# Side-chain substitutions in a minibinder for cilia- and flagella-associated protein 251

The target was rodent cilia- and flagella-associated protein 251, possibly a single domain of it.

Target sequence: MTWSFGWNSSLPVYYLRDQNHRVLLYVCAHTAVIYDVFRNTQYHLQGHPNVISCLCVSADRRWIATADKGPACLIIIWDSFTGIPVHTIFDSCPEGNGIRAIAITHDAKYLATISDAEIQKVCIWKWTLAVETPACTLELPKEYGFQ

Starting minibinder: GREEALRELYEILIVQYNLAYRNNGISPDSFLDIFRDYARKKGLIPDGDDDYFVFEDDDGNEYKVSFDELREVLRRQ

In silico complex, binder last:
Amino acid sequence: MTWSFGWNSSLPVYYLRDQNHRVLLYVCAHTAVIYDVFRNTQYHLQGHPNVISCLCVSADRRWIATADKGPACLIIIWDSFTGIPVHTIFDSCPEGNGIRAIAITHDAKYLATISDAEIQKVCIWKWTLAVETPACTLELPKEYGFQ
Amino acid sequence: GREEALRELYEILIVQYNLAYRNNGISPDSFLDIFRDYARKKGLIPDGDDDYFVFEDDDGNEYKVSFDELREVLRRQ
């Protein structure tokens, strides 16, 4: 069993369960780690071809979304209980170098992303359907964009 | 129905605003100007009534939605 040491401290760490079941989610390079503190076990969410750049968790803690920056960049949605990927968005930023930020709606039906590109796009994805394009794409004015 | 469709619309606009616009110091008014321009280009603004846009659900039902109502929803975030 492979054990990952260290984590990306610039990204959030999530509790996936309640206070009596300390299960943490954090990022180590291209892998997200589900760490059960009581059992002292790690489960690795592997599938990103590049370093994970952002992640979010649904309000009910059921769904994990991870995104990366680099060639063939992906957005992957995982079941937090099984660690199995349930959906993957390919070509998440064809005009740029991947995803800089991600969030999920409270009802978990939609993802919002910010592209890592010169002119940043703010996209809405209805990820529960087999869709090839965003449902909505807005631009972030350059003077206000992430740098 | 209408209540469910509006709740879904609000969820989308809230997450979009908070992720990309609020975090960059953009007010709800400025965000809604950007969204209004998007809606106009998509043909979703009724002729002669820029205070509203038309939202269509997955079943093809159309709902007329006021920008004032959206502004209040976003300001509560």
């Amino acid at each position: 069993m492979t054990w990952s040491f260290g984590w990306n401290s610039s990204l959030p760490v999530y509790y996936l369960r309640d206070q009596n079941h300390r299960v943490l989610l954090y990022v180590c390079a291209h892998t997200a780690v589900i760490y059960d503190v009581f059992r002292n076990t790690q489960y690795h969410l592997q599938g990103h071809p590049n370093v994970i750049s952002c992640l979010c968790v649904s309000a009910d803690r059921r769904w994990i979304a991870t995104a990366d920056k680099g060639p063939a960049c992906l957005i992957i949605i995982w079941d937090s209980f099984t660690g199995i990927p349930v959906h993957t968005i390919f070509d998440s930023c064809p005009e740029g170098n991947g995803i800089r930020a991600i969030a999920i709606t409270h009802d978990a039906k939609y993802l919002a992303t910010i592209s890592d590109a010169e002119i940043q796009k703010v996209c809405i994805w209805k990820w529960t359907l087999a869709v090839e394009t965003p449902a909505c794409t807005l631009e972030l004015p350059k003077e206000y964009g992430f740098q | 129905g209408r209540e469910e469709a509006l709740r879904e619309l609000y969820e989308i606009l809230i997450v979009q605003y908070n992720l990309a616009y609020r975090n960059n110091g953009i007010s709800p008014d400025s965000f809604l100007d950007i969204f209004r321009d998007y809606a106009r280009k998509k043909g979703l603004i009724p002729d002669g009534d820029d205070d509203y846009f038309v939202f269509e659900d997955d079943d093809g039902n159309e709902y007329k939605v006021s920008f004032d109502e959206l502004r209040e929803v976003l300001r509560r975030q």

All structures and binding outcomes described here were computational predictions, and none was measured.

## 1. Tyr21→Ile + Phe31→Lys

Following Tyr21→Ile + Phe31→Lys, predicted affinity decreased sharply relative to the starting design, and no reliable complex emerged. Tyr21, in the binder's first helix, had rested against target Val122 and Leu140 and hydrogen-bonded to the Glu139 backbone. Phe31, in the second helix, had grazed target Leu138. Losing both rings while introducing a charge probably suited this nonpolar surface poorly, and the starting sequence remained the working design.

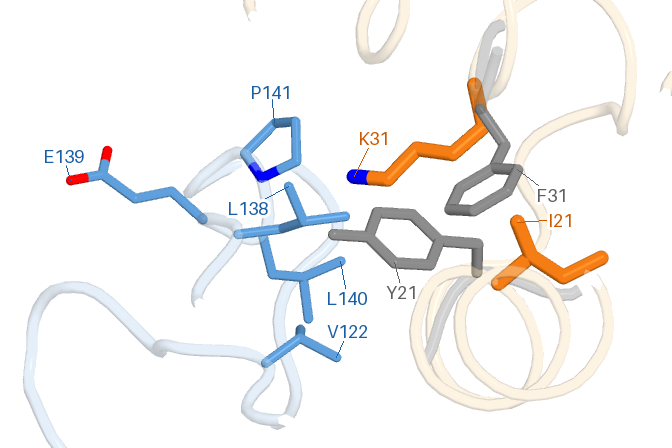
Tyr21→Ile + Phe31→Lys overlaid on the earlier pose near target Val122, Leu138 and Leu140, with old side chains gray, new ones orange and target residues blue. Each close-up shows one of several predicted models, with close polar atoms joined by dashes; a bond that most other predictions lack is treated as absent in the text.

## 2. Glu8→Ala + Glu11→Arg

Introducing Glu8→Ala + Glu11→Arg greatly decreased predicted affinity, leaving no credible binding mode. In the first helix, Glu8 had hydrogen-bonded to target Tyr110, while Glu11 lay along the target's Thr105–Asp107 loop and bonded to its backbone. Arginine might have relieved repulsion from Asp107, but neither new side chain could accept hydrogen bonds as glutamate did.

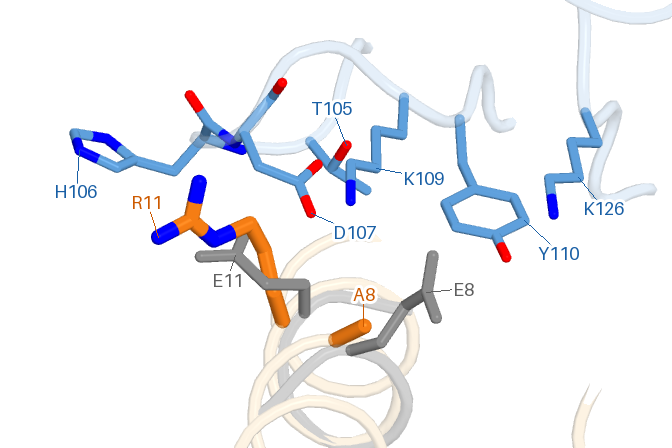
Glu8→Ala + Glu11→Arg overlaid on the earlier pose beside target Thr105, His106, Asp107 and Tyr110.

## 3. Glu11→Asp + Ala20→Arg

Glu11→Asp + Ala20→Arg gave a far worse predicted binder, which could not be placed with confidence. Aspartate kept the charge but may have been too short to reach the backbone of target His106 and Asp107. Ala20, further along the first helix, had sat against target Ile114 and Val122, where a long, charged arginine was probably hard to accommodate.

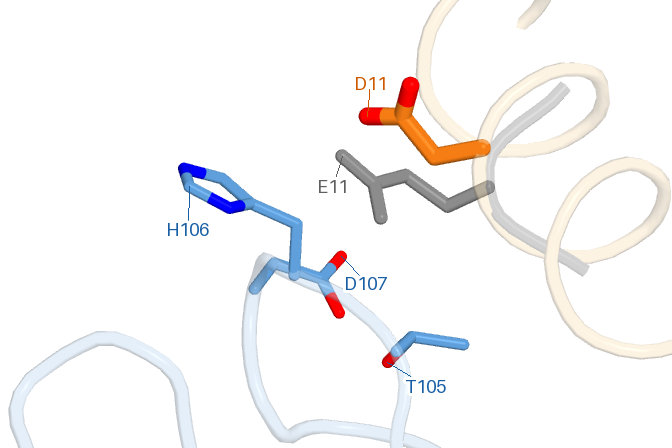
Glu11→Asp overlaid on the earlier pose beside target Thr105, His106 and Asp107.

## 4. Ile12→Val + Tyr21→Phe

After Ile12→Val + Tyr21→Phe, predicted affinity was higher, and this variant became the working design. The smaller Val12 kept isoleucine's contacts with target Tyr110 and Ile124. Phe21 gave up the hydrogen bond to target Glu139 but touched Leu138 as well as Val122 and Leu140. Elsewhere, binder Gln16 gained a bond to the target Val122 backbone, and binder Glu11 lost contact with Thr105 and His106. A wholly nonpolar ring may have fitted the leucines better, although neither substitution was tested alone.

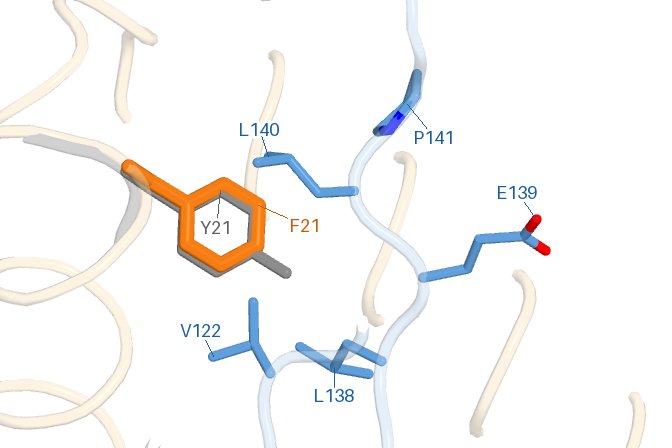
Tyr21→Phe among target Val122, Leu138, Glu139 and Leu140.

## 5. Gln16→Phe + Ala20→Ile

With Gln16→Phe + Ala20→Ile, predicted affinity fell steeply and no dependable pose remained. Gln16 had reached from the first helix to target Val122, Ile124 and Leu138. Both replacements matched the hydrophobic surroundings, but a rigid ring and a branched side chain one turn apart may have held the helix away from the target's strands.

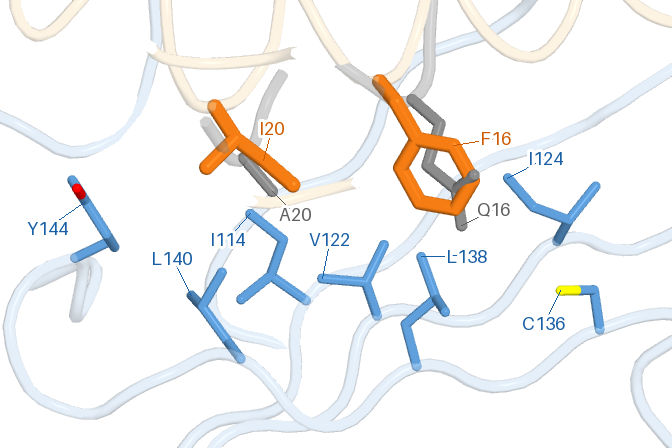
Gln16→Phe + Ala20→Ile near target Ile114, Val122, Ile124 and Leu138.

## 6. Val12→Trp + Phe21→Tyr

Carrying Val12→Trp + Phe21→Tyr, the binder was predicted to underperform the working design badly, with no well-defined complex. Tyr21 had been compatible with a bound pose in the starting design, so tryptophan was the likelier cause. Its indole probably exceeded the space valine occupied against target Tyr110 and Ile124.

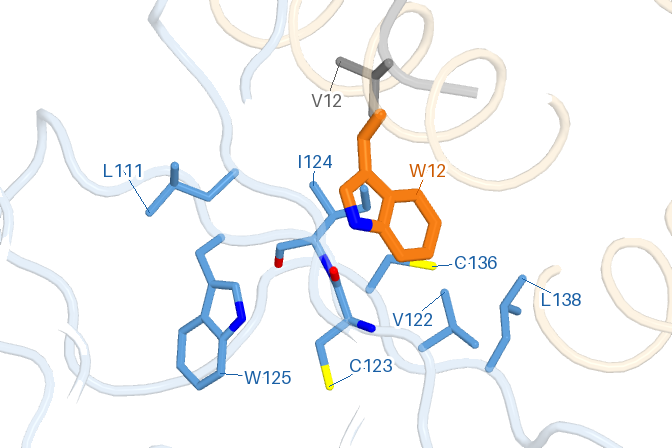
Val12→Trp overlaid on the earlier pose near target Val122, Ile124, Cys136 and Leu138.

## 7. Glu8→Ile + Val12→Leu

Following Glu8→Ile + Val12→Leu, computed affinity decreased relative to the working design. Ile8 still touched target Tyr110 but could not hydrogen-bond to it, and Leu12 kept valine's partners. Binder Glu11 regained its contacts with target Thr105 and His106, whereas binder Leu19 lost Ala103 and Ile114. The missing hydrogen bond, or a subtly reseated helix, could have accounted for the decline.

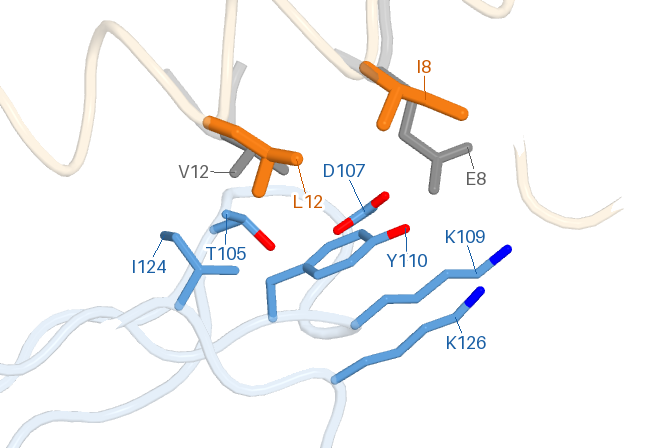
Glu8→Ile + Val12→Leu beside target Asp107, Tyr110 and Ile124.

## 8. Ser30→Asp + Lys41→Ala

Introducing Ser30→Asp + Lys41→Ala greatly decreased modelled affinity. Both positions lay in the second helix, where Ser30 had touched target Tyr144 and residue 41 made no lasting contact before or after. The binder shifted, and Asp30 formed a hydrogen bond with target Tyr15 and a salt bridge with target Arg22. These new polar contacts apparently did not compensate for leaving the earlier pose.

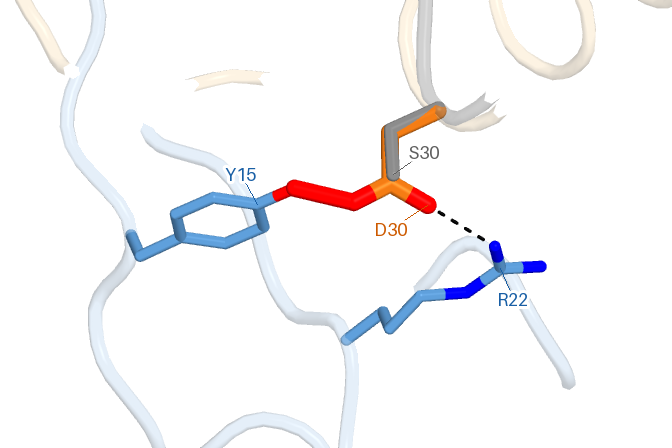
Ser30→Asp near target Tyr15 and Arg22, with the old binder overlaid on the new pose.

## 9. Ser30→Thr + Tyr38→Trp

Ser30→Thr + Tyr38→Trp yielded a better predicted binder and was adopted as the working design. Thr30 made no steady contact, and binder Ile34 also parted from target Tyr144. Trp38, in the second helix, lost tyrosine's contact with target Thr137 and its bond to the Ala135 backbone, but retained Cys136 and Leu138. Binder Phe35 now reached Cys136 too. Better nonpolar coverage of this strand was a plausible explanation, though the two substitutions were not separated.

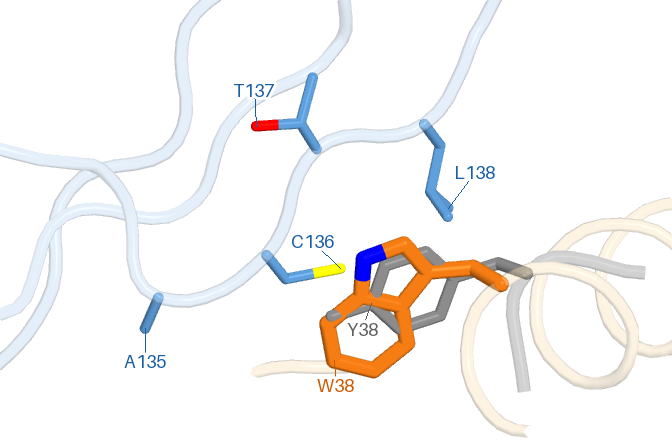
Tyr38→Trp along target Ala135, Cys136, Thr137 and Leu138.

## 10. Leu19→Ile + Asn23→Gln

After Leu19→Ile + Asn23→Gln, predicted affinity was much lower. Leu19, in the first helix, had nestled against the target strands Ala101–Ala103 and Ala112–Ile114. Isoleucine preserved these contacts except Thr113, and Gln23 brushed target Gln147 where asparagine had had no regular partner. Such small differences did not explain the size of the loss, although branching nearer the backbone may have spoiled the fit.

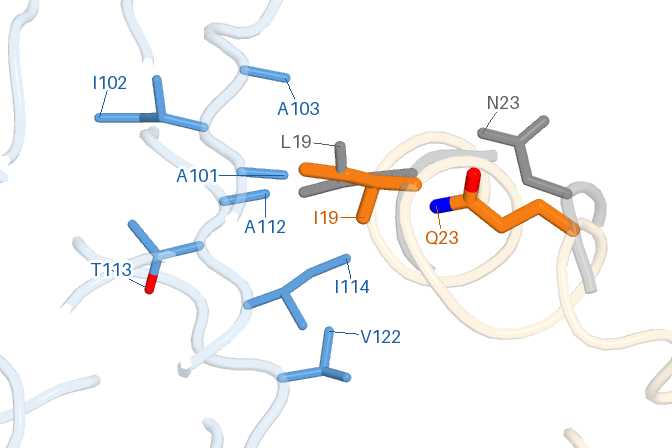
Leu19→Ile + Asn23→Gln near target Ala101–Ala103, Ala112–Ile114 and Val122.

## 11. Val15→Thr + Phe21→Ser

With Val15→Thr + Phe21→Ser, expected affinity fell markedly and the binder moved. Val15, in the first helix, had touched target Thr105, and Phe21 had covered Val122, Leu138 and Leu140. Neither replacement held a steady contact, and binder Ala20 lost target Ile114. Adding hydroxyl groups while removing the ring probably weakened the helix's hydrophobic anchorage.

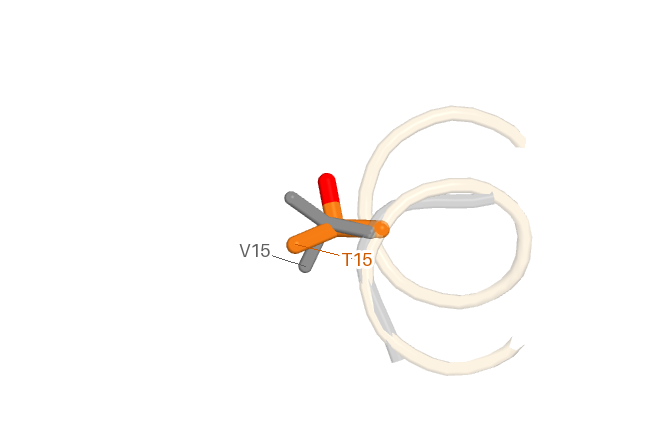
Val15→Thr with the old binder overlaid on the new pose, and no target residue near enough to be drawn.

## 12. Glu11→Leu + Phe21→Tyr

With Glu11→Leu + Phe21→Tyr included, the binder was predicted to trail the working design by a wide margin and had no trustworthy pose. Leucine removed the like charge beside target Asp107, but also the side chain's ability to bond to that loop. Every replacement of Glu11 had now fared badly, suggesting that its reach and polarity mattered, although each came with another substitution.

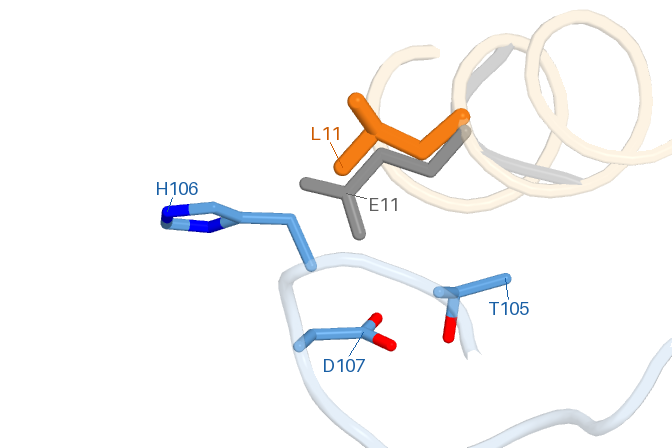
Glu11→Leu overlaid on the earlier pose beside target Thr105, His106 and Asp107.

## 13. Glu8→Gln + Ile34→Phe

Following Glu8→Gln + Ile34→Phe, predicted affinity decreased against the working design. Gln8 lost the hydrogen bond to target Tyr110 and only skimmed Asp107 and Lys109. In the second helix, Phe34 kept target Pro141 but exchanged Leu138 for Tyr144, and binder Phe35 also lost Leu138. Either the missing bond or thinner coverage of that leucine could have been responsible.

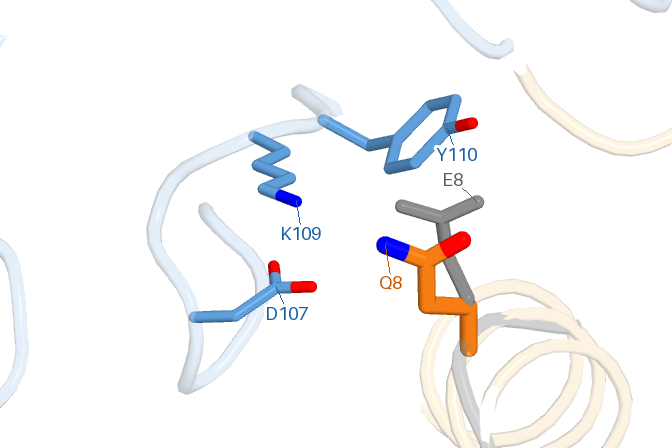
Glu8→Gln beside target Asp107, Lys109 and Tyr110.

## 14. Val15→Ser + Ala20→Glu

Introducing Val15→Ser + Ala20→Glu severely decreased predicted affinity, and no convincing complex formed. Serine offered less nonpolar surface to target Thr105, while glutamate brought a charge to the site beside Ile114 and Val122. As with arginine and isoleucine, the result was consistent with little room at binder position 20.

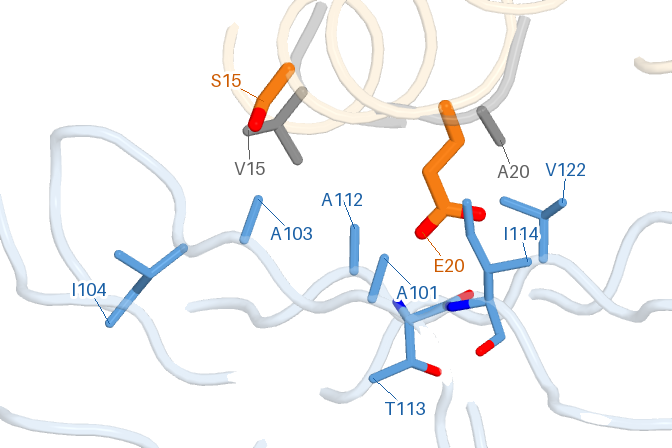
Val15→Ser + Ala20→Glu overlaid on the earlier pose near target Ala103, Ala112, Ile114 and Val122.

## 15. Ile26→Val + Ile34→Val

Ile26→Val + Ile34→Val produced a far worse predicted binder. Val26, in the loop between the helices, still touched target Tyr144, while Val34 kept Leu138 but no longer reached Pro141. Shortening both side chains may have loosened the fit, but the contacts alone did not account for so large an effect.

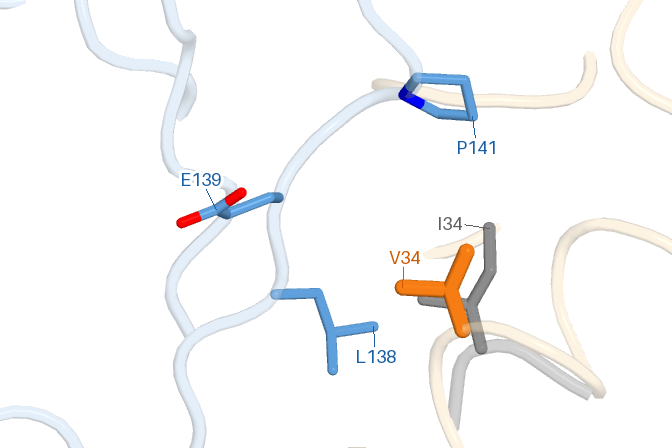
Ile34→Val near target Leu138, Glu139 and Pro141.

## 16. Ile34→Met + Asp58→Ala

After Ile34→Met + Asp58→Ala, predicted affinity was about the same, and the working design was retained. Met34 held target Pro141 but not Leu138, and Ala58, in a binder loop, lost the salt bridge to target Lys126. That bridge therefore appeared dispensable, unless new contacts from binder Glu8 to target Lys109 and binder Val15 to target Ala112 offset its loss.

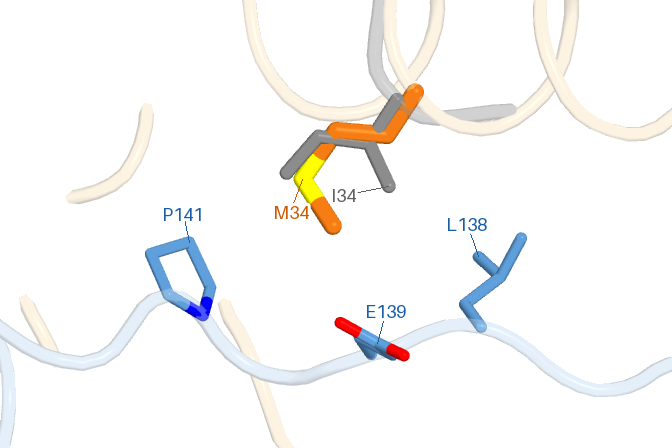
Ile34→Met near target Leu138, Glu139 and Pro141.

## 17. Leu19→Tyr + Phe35→Thr

With Leu19→Tyr + Phe35→Thr, computed affinity fell heavily and the pose changed. Tyr19 left most of leucine's site, lying against target Ala103 and Thr105 and bonding to the His106 backbone. Thr35 lost target Cys136 and only grazed Leu138. Binder Glu8 and Glu11 formed new salt bridges with target Lys126 and Lys109, respectively, which apparently could not replace the lost hydrophobic fit.

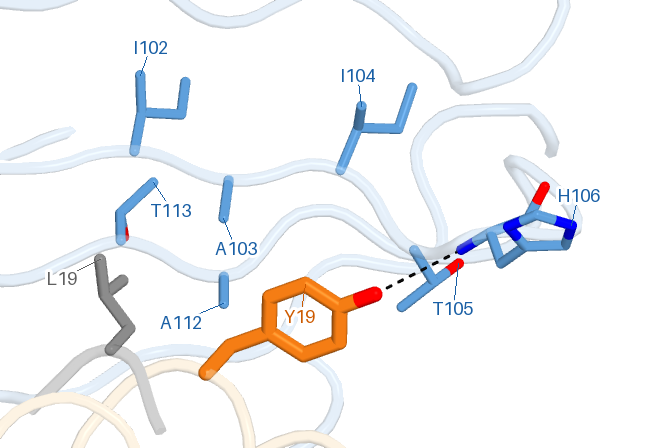
Leu19→Tyr near target Ala103, Thr105, His106 and Ala112.

## 18. Gln16→Met + Asn24→Ala

Carrying Gln16→Met + Asn24→Ala, the binder was predicted to outbind the working design, and both substitutions were kept. Met16 gave up the backbone bond to target Val122 but added Cys136 to its contacts with Val122, Ile124 and Leu138. Ala24, at the end of the first helix, touched target Gln147 instead of Tyr144, and binder Ala20 gained target Leu140. Flexible, nonpolar methionine may have filled a space unsuited to rigid phenylalanine, though Ala24 could also have contributed.

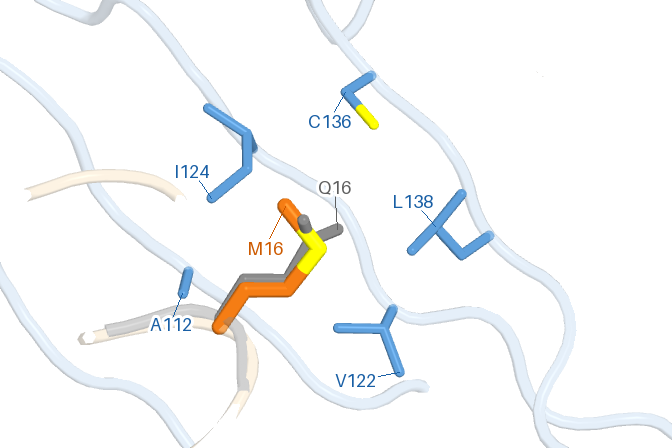
Gln16→Met among target Ala112, Val122, Ile124, Cys136 and Leu138.

## The final design and the target's preferences

The best design came from round 18 and combined Ile12→Val, Gln16→Met, Tyr21→Phe, Asn24→Ala, Ser30→Thr and Tyr38→Trp. It had a confidently modelled interface and was predicted to bind far better than the starting design.

Final sequence: GREEALRELYEVLIVMYNLAFRNAGISPDTFLDIFRDWARKKGLIPDGDDDYFVFEDDDGNEYKVSFDELREVLRRQ

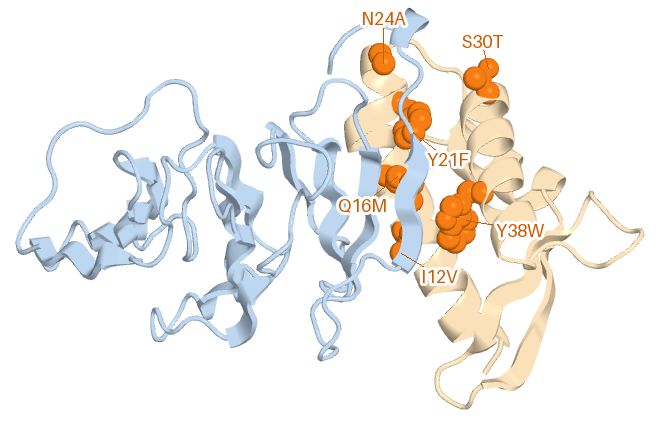
The final complex, with the target pale blue, the binder pale orange and side chains that differ from the start as orange spheres.

Because substitutions came in pairs, individual preferences remained inferences. The predictions favored a closely fitted hydrophobic face on the binder's first helix: leucine at 19 against target Ala101–Ala103 and Ala112–Ile114, valine at 12 and 15, flexible methionine at 16, small alanine at 20 and phenylalanine at 21. On the second helix, they favored Phe35 and Trp38 over target Cys136 and Leu138, and a residue at 34 long enough to reach Pro141 without being bulky. At the polar edge, they favored glutamates at 8 and 11, bonding to target Tyr110 and the His106–Asp107 backbone despite the nearby negative charge.

The predictions disfavored large rings at binder positions 12, 16 and 19, enlargement at 20, and small polar residues at 15, 21 and 35. New salt bridges did not rescue a displaced binder, whereas each predicted improvement gave up a hydrogen bond and extended nonpolar contact around target Cys136 and Leu138.